Substitutions in a minibinder against a bacterial ArsR family regulator

The surface we are looking at, on a bacterial ArsR family transcriptional regulator, consisted mainly of two helical stretches, one near each end of the chain. Both offered leucines and alanines, with lysines and arginines alongside. A 73-residue minibinder covered them with three helices. Every structure here was predicted, and every verdict on binding was computed from those structures rather than measured.

The target: MYTGTTSKPVNTEKMQRAIFVLETLSDANSKQVLETIKGHRSTTFFELMIYTGINSEELEVLLDKLCDTGAIIQEEVGWHSRFSVDEKRLSALAACAKALARGARF

The starting binder: SEERREAKIERFRRFFRRARRNPRRSDDATVEEILSAISEAFEEYVESGNKDTYAAEAFSRMMKLIVFLADIL

Predicted complex (target, then binder):
């Protein structure tokens, strides 16, 4: 029992998913993009390139990740995608992180 | 020793139970996934007698990211 006779998988998809969300949100470019979208209420891809200076290849990957975490919402408006921040989710994530960080200091 | 280790384990379990029980808290699915992942990694590590290095690495990484995220959000 002490030496790995447990049959439960370690490093599950659940742990990988949590790490993905936390890593994506902890990235400096993510912070910049989120602040930019929030400040304009919504933006297009092209506007984000201009405002942030992030090249299109990196920005495309980052926006896909941010959508996948649920931090931003992509809507199709005519011929363009517009991105907005899910304020409720981001606030919940922030509150969770702050609560856990206080506990971790012990 | 062993008594100090068990006290730290129980202190963290108590803290984590309180965090999960205060759902005003968040009923957000993503938040619950993160809380569940952290709890699971911690308990796998403890149940292995601190031998499951994979669970230890996952727990440590999530907590480091949580601390960093708390600072920037």
């Amino acid at each position: 029992m002490y030496t790995g006779t447990t049959s439960k998988p370690v490093n599950t998809e659940k742990m990988q998913r949590a790490i993905f969300v936390l890593e994506t949100l902890s990235d400096a470019n993510s912070k910049q993009v989120l602040e930019t979208i929030k400040g304009h209420r919504s933006t297009t891809f092209f506007e984000l390139m201009i405002y942030t200076g992030i090249n299109s290849e990196e920005l495309e990957v980052l926006l896909d990740k941010l959508c996948d975490t649920g931090a931003i919402i992509q809507e199709e408006v005519g011929w363009h995608s517009r991105f907005s921040v899910d304020e409720k989710r981001l606030s919940a994530l922030a509150a969770c992180a702050k609560a856990l960080a206080r506990g971790a200091r012990f | 020793s062993e008594e100090r280790r068990e006290a730290k384990i129980e202190r963290f379990r108590r803290f984590f139970r309180r965090a999960r029980r205060n759902p005003r808290r968040s009923d957000d699915a993503t938040v619950e996934e993160i809380l569940s992942a952290i709890s699971e990694a911690f308990e796998e590590y403890v149940e292995s007698g601190n031998k499951d290095t994979y669970a230890a690495e996952a727990f440590s990484r999530m907590m480091k990211l949580i601390v960093f995220l708390a600072d920037i959000l």

Each round made one or two substitutions in the incumbent, the best binder up to that point, and was compared with it.

Round 1. F68S, in the binder's third helix, was predicted to improve binding. Phe68 had rested against target Ser26, which the new serine only grazed. Elsewhere, binder Asp28 gained contact with target Ala92, and binder Thr30 left target Val21. A large ring may have been a poor match for this small, polar spot. F68S entered the incumbent.

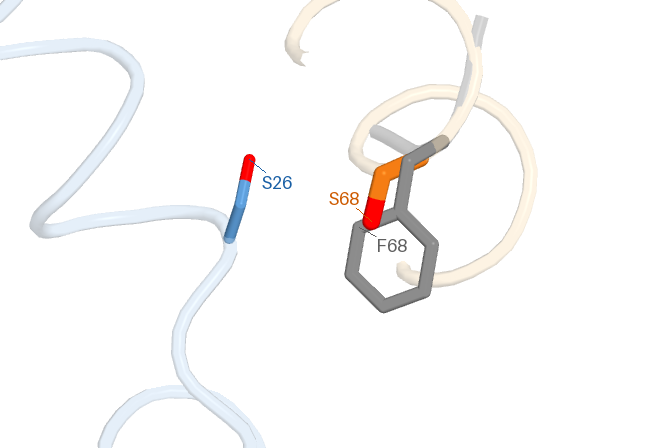
F68S beside target Ser26, with the old side chain gray, the new one orange and target residues blue, as in all the close-ups. Only one of the repeated predictions is pictured each time, with dashes for its possible hydrogen bonds; some don't hold up in repeat predictions, and the text doesn't count them.

Round 2. With S26A and L73F, the binder was predicted to bind far more weakly. Its position 26, in the first helix, made no lasting contact either way. At its tip, Leu73 had touched target Leu90, Leu93 and Ala94. Phenylalanine lost Leu93, although it added a backbone hydrogen bond to target Lys98. The rigid ring may have fitted less well than leucine. The pair was dropped.

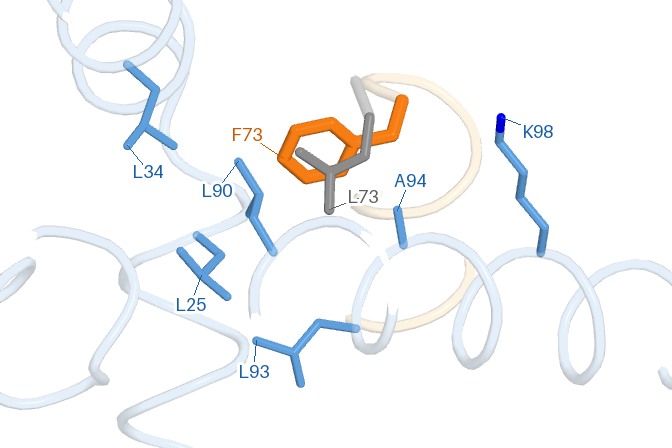
L73F with target Leu90, Leu93, Ala94 and Lys98.

Round 3. F16I, in the first helix, was predicted to be harmless. Binder Phe16 had leaned on target Leu100, whereas isoleucine scarcely reached it, so that contact seemed dispensable. With nothing gained, the incumbent stood.

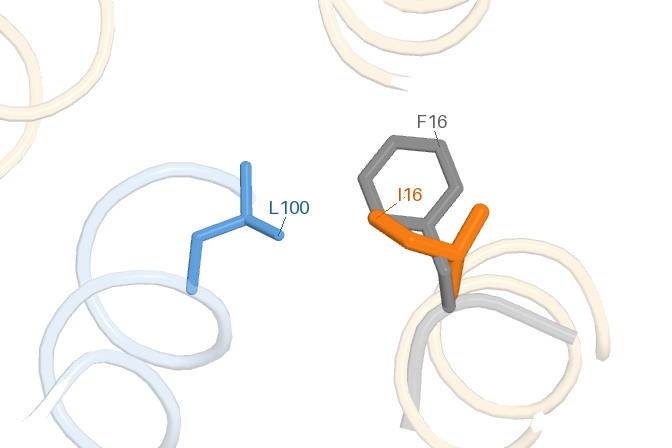
F16I next to target Leu100.

Round 4. The pair F15A and A58Q was predicted to be helpful. In the first helix, Phe15 had covered target Ala99, Leu100 and Gly103. Alanine only brushed them, but binder Phe12 and Ala19 now met Leu100, and binder Arg11 met Gly103. In the third helix, Gln58 traded alanine's contact with target Met15 for a faint one with Ile19. Removing the ring may have let the first helix settle differently, though neither substitution was tested alone. Both were kept.

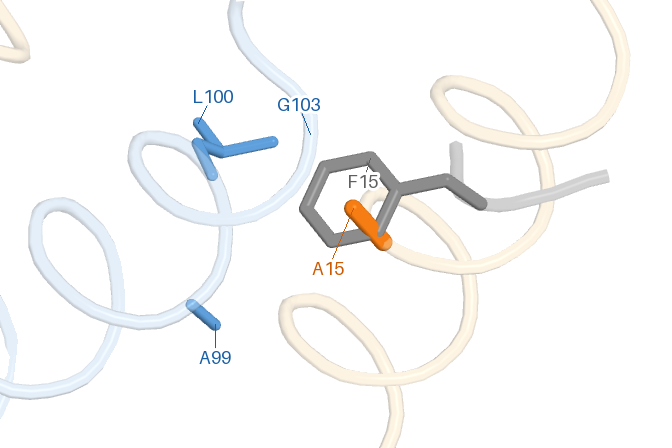
F15A facing target Ala99, Leu100 and Gly103.

Round 5. K8E with A37S was predicted to impair binding. Binder position 8 stayed clear of the target. In the second helix, Ala37 had nestled against target Lys14 and Met15; serine instead hydrogen-bonded to the Lys14 backbone, and binder Glu40 stopped packing against that lysine. A hydroxyl may have been a poor exchange for nonpolar contact, but the charge reversal could also have mattered. Neither was retained.

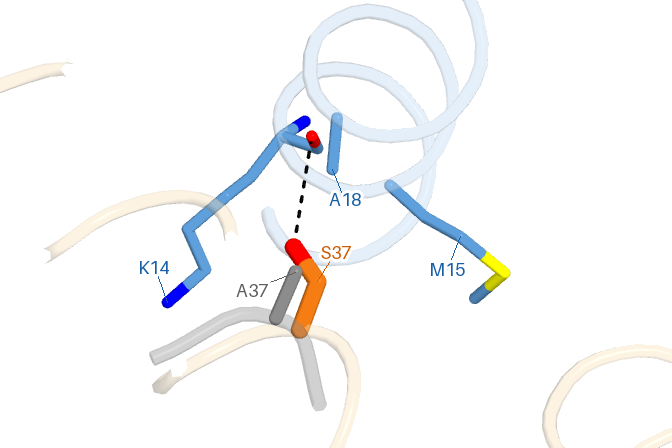
A37S with target Lys14, Met15 and Ala18.

Round 6. Weaker binding was predicted for L35Y plus Y54I. In the second helix, Tyr35 kept leucine's contact with target Cys96 and added Leu100. In the third, Tyr54 had lain against target Thr12 and Met15, while isoleucine found no stable partner. Binder Ile34 also lost target Leu22. Those losses plausibly outweighed the gains, which included a salt bridge from binder Asp71 to target Arg105. The incumbent remained.

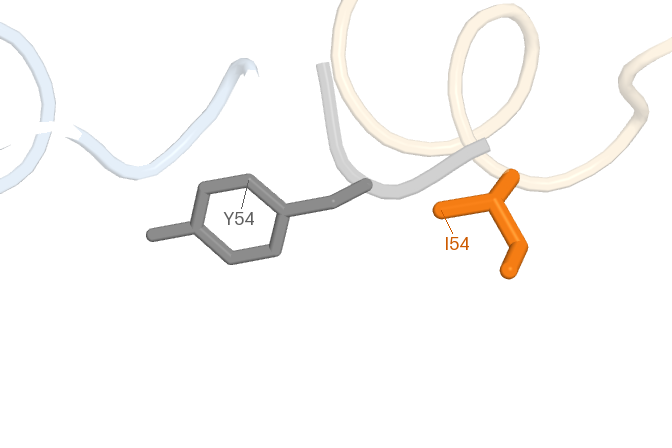
Y54I, with the old binder laid onto the new pose and no target residue near enough to draw.

Round 7. A41L, in the second helix, was predicted to be very harmful. Alanine had touched target Met15, and leucine reached Val10 as well. However, binder Glu40 lost its packing against target Lys14, and binder Thr30 shifted from target Arg89 to Val21. The larger side chain probably pushed the helix out of its preferred seat. It was discarded.

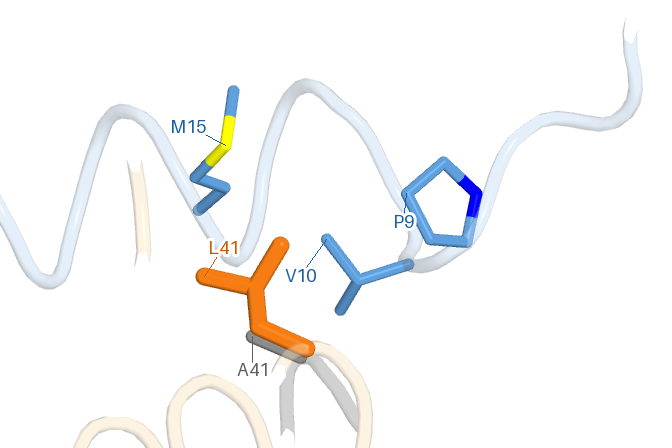
A41L near target Pro9, Val10 and Met15.

Round 8. A41L, this time with E44R, was again predicted to bind far more weakly. Binder Leu41 met target Val10 and Met15 as before. One turn along, Glu44 had skimmed target Ser7, whereas arginine lay against Pro9. The shifts at binder Glu40 and Thr30 recurred. Leucine alone had been enough for a large loss, and arginine offered no rescue, so both were set aside.

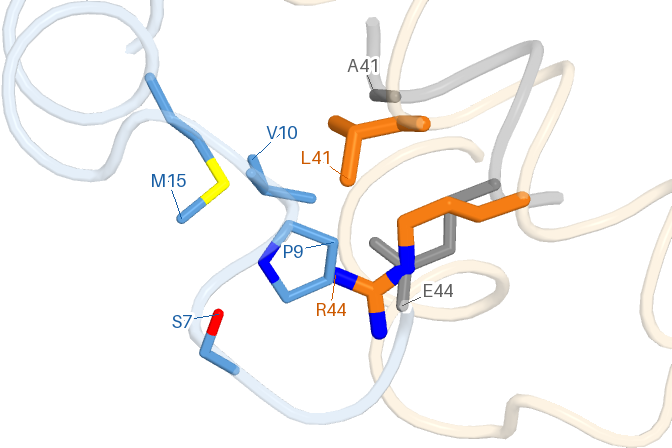
E44R and A41L with target Ser7, Pro9, Val10 and Met15.

Round 9. Together, I38H and E40Q in the second helix were predicted to be harmful. Histidine pressed more fully on target Leu100 than isoleucine had, while binder Phe12 lost that leucine. Glu40 had formed a salt bridge with target Lys14, but neutral glutamine only grazed Lys14 and Asn11. The missing charge was a likely cause, as was a polar ring in greasy surroundings. Neither went forward.

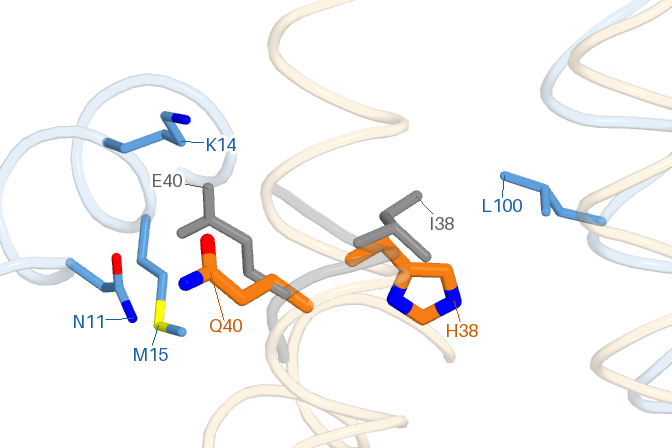
E40Q and I38H with target Asn11, Lys14, Met15 and Leu100.

Round 10. The binder carrying P23A and T30L was predicted to bind more tightly. Position 23, in its first helix, had no persistent target contact, though alanine generally suits a helix better than proline. In the second helix, Thr30 had touched target Arg89; leucine reached both Arg89 and Val21. Binder Leu69 also gained target Leu93. The longer nonpolar side chain may have bridged the two target stretches, but the credit belonged to the pair, which joined the incumbent.

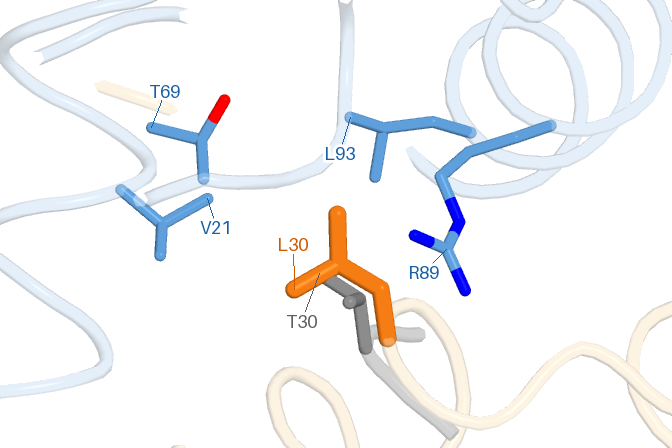
T30L among target Val21, Thr69, Arg89 and Leu93.

Round 11. D52N left predicted binding essentially unchanged. Neither aspartate nor asparagine engaged the target from this binder loop, which may be why the charge mattered little. The incumbent kept Asp52.

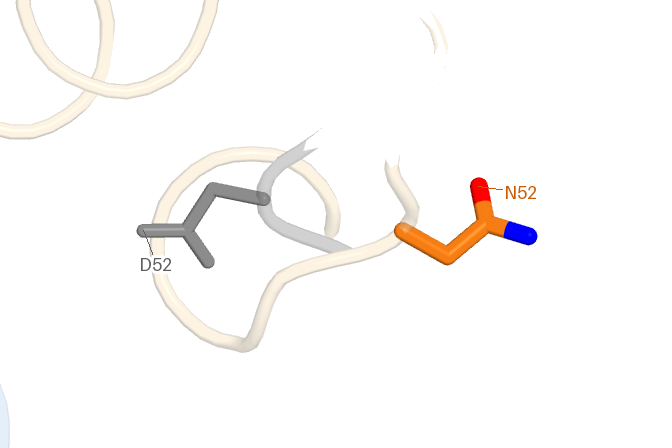
D52N, with the old binder laid onto the new pose and no target residue within drawing range.

Round 12. R18E, in the first helix, was predicted to be neutral. Arginine had made no regular contact, while glutamate touched target Ala99 and formed a salt bridge with Arg102. Exposed ion pairs compete with water, which could explain the lack of benefit. It was not adopted.

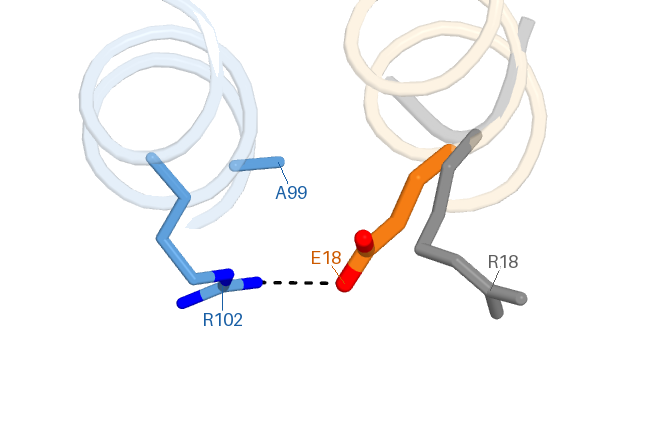
R18E with target Ala99 and Arg102.

Round 13. On its own, S26A was predicted to be harmless. Serine and alanine at this binder position both merely brushed target Lys88 and Ala92. That pointed to L73F as the likelier culprit in round 2, although the incumbent had since changed. Serine stayed.

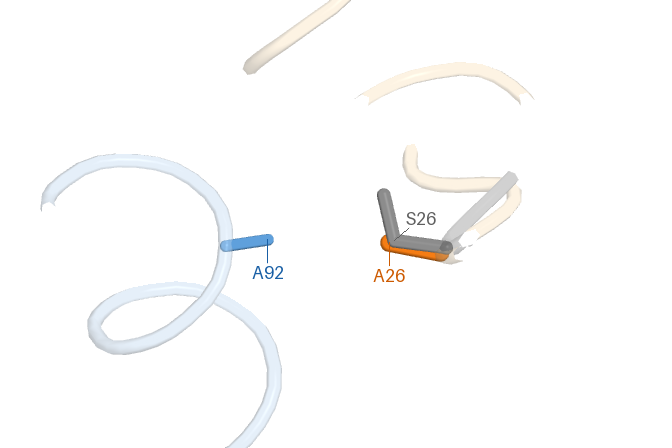
S26A beside target Ala92.

Round 14. For I72V, at the end of the third helix, the prediction hardly moved. Isoleucine had touched target Ser26 and Lys31, and the shorter valine kept only Lys31. The extra reach apparently contributed little, and the incumbent was unchanged.

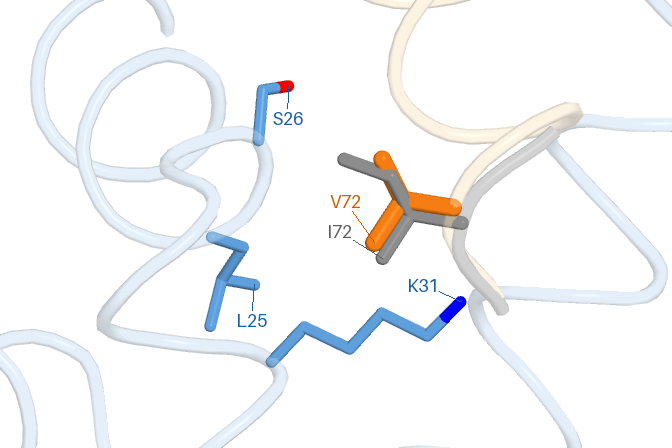
I72V with target Leu25, Ser26 and Lys31.

Round 15. I66N, in the third helix, was predicted neither to improve nor to impair binding. Isoleucine had sat against target Leu22, Ala97 and Leu100. Asparagine lost Leu22, held the others and hydrogen-bonded to the Ala97 backbone, while binder Asn22 bonded to the backbone of target Ala95. These bonds may have offset the lost nonpolar contact. Ile66 was retained.

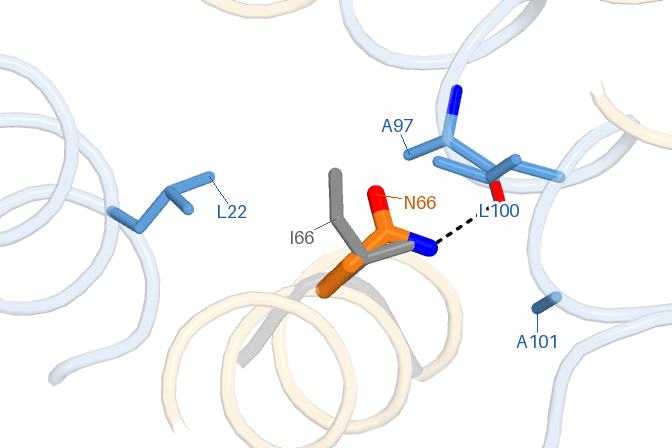
I66N among target Leu22, Ala97, Leu100 and Ala101.

Round 16. Combining F12M and L30F was predicted to impair binding. Binder Phe12 had rested on target Leu100, whereas methionine only skimmed Leu100, Gly103 and Ala104. Phe30 kept leucine's partners, target Val21 and Arg89, but binder Glu33 lost its salt bridge to target Arg17, and binder Ala37 left target Met15. Either looser packing at 12 or crowding at 30 could have been responsible. The pair was rejected.

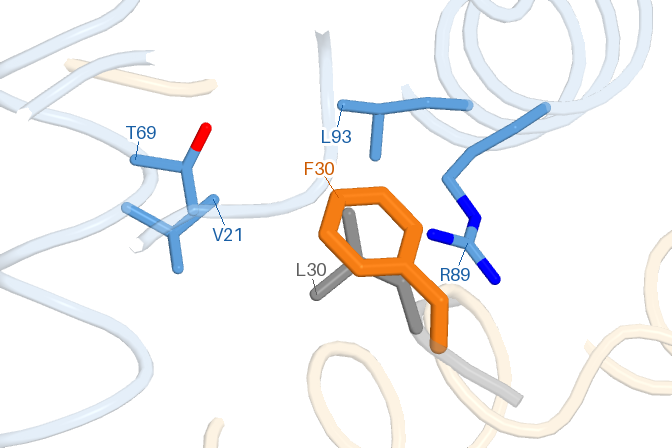
L30F with target Val21, Thr69, Arg89 and Leu93.

Round 17. I34Y with L65N was predicted to be strongly harmful. In the second helix, Ile34 had fitted against target Ala18, Val21 and Leu22. Tyrosine kept Val21 but lost the other two, hydrogen-bonding instead to target Arg17 and the Thr69 backbone. In the third helix, Asn65 preserved leucine's contacts with target Leu22, Glu23 and Ser26, though with a polar group. Poorer nonpolar cover for Leu22 was a plausible cause. The incumbent held.

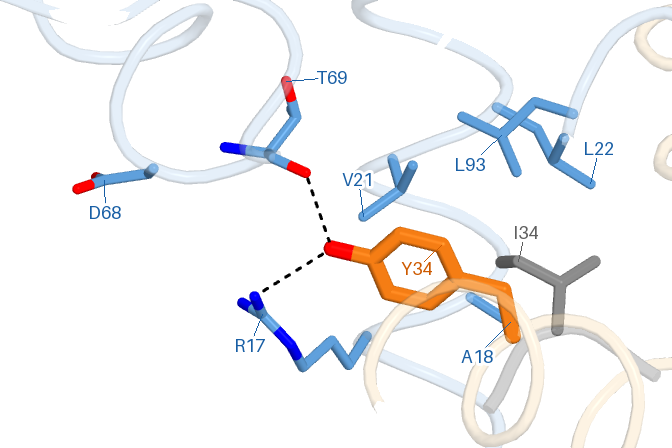
I34Y with target Arg17, Ala18, Val21, Leu22 and Thr69.

Round 18. Much weaker binding was predicted for V31L and L69A. In the second helix, Leu31 kept valine's partners, target Ala92, Leu93 and Cys96. In the third, Leu69 had reached target Leu25, Leu93 and Ala97, while alanine just brushed Leu25 and Ser26. Binder Ile34 lost target Leu22 too. A hollow at 69 seemed the simplest explanation, although added bulk at 31 could have contributed. Both were abandoned.

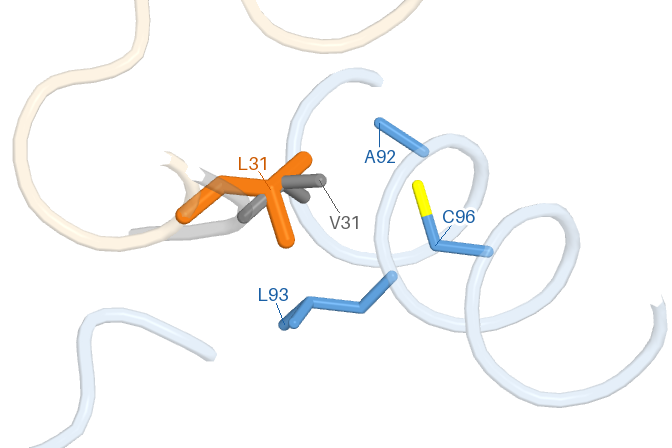
V31L against target Ala92, Leu93 and Cys96.

Round 19. I34D and L65K were predicted to impair binding severely. Binder Asp34 exchanged isoleucine's nonpolar contacts for a salt bridge with target Arg17. Binder Lys65 still lay along target Leu22 and Glu23, but lost the backbone hydrogen bond to Ser26. Binder Val31 also came away from target Ala92 and Cys96. As in round 17, polar groups seemed ill suited to this patch, though the two positions were never separated. Neither was kept.

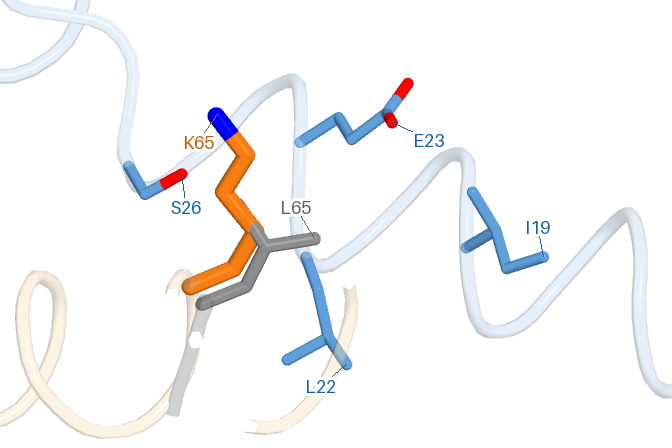
L65K with target Ile19, Leu22, Glu23 and Ser26.

The best design overall was therefore the incumbent from round 10, carrying F15A, P23A, T30L, A58Q and F68S. It was predicted to bind far more tightly than the starting binder, with a confidently modelled interface.

Its sequence: SEERREAKIERFRRAFRRARRNARRSDDALVEEILSAISEAFEEYVESGNKDTYAAEQFSRMMKLIVSLADIL

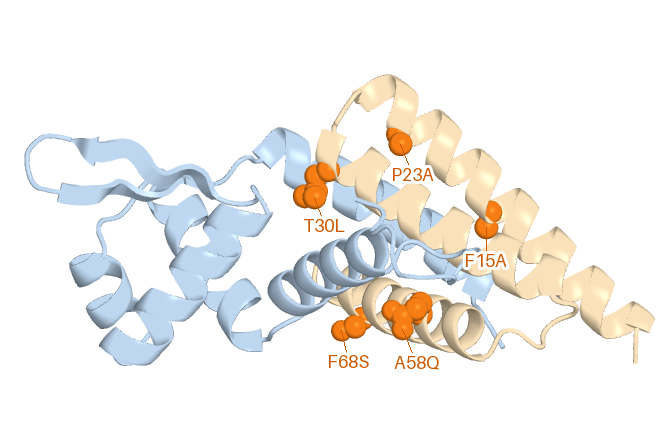
The final complex, with the target pale blue, the binder pale orange and the side chains that differ from the start as orange spheres.

So what did this target want? The predictions favored an aliphatic center, with binder Ile34 and Leu65 over target Leu22, Leu30 spanning target Val21 and Arg89, and Val31, Leu69 and Leu73 along the target's later helix. They favored Phe12 against target Leu100, Tyr54 near target Val10, and alanines at binder positions 37 and 41 against target Met15. Around this center, binder Asp28, Glu33, Glu40 and Arg61 paired with target Arg89, Arg17, Lys14 and Glu23, respectively. Much of this rested on paired substitutions or modelled contacts alone, while positions 16, 18, 26, 52, 66 and 72 each tolerated the replacement tried.

The predictions also favored small side chains in place of the binder's rings at 68 and, less certainly, 15. They argued most directly against bulk at 41, and more tentatively against a ring at 73, a shortened side chain at 69, a lost charge at 40, and trading nonpolar packing at 34 and 65 for polar contacts.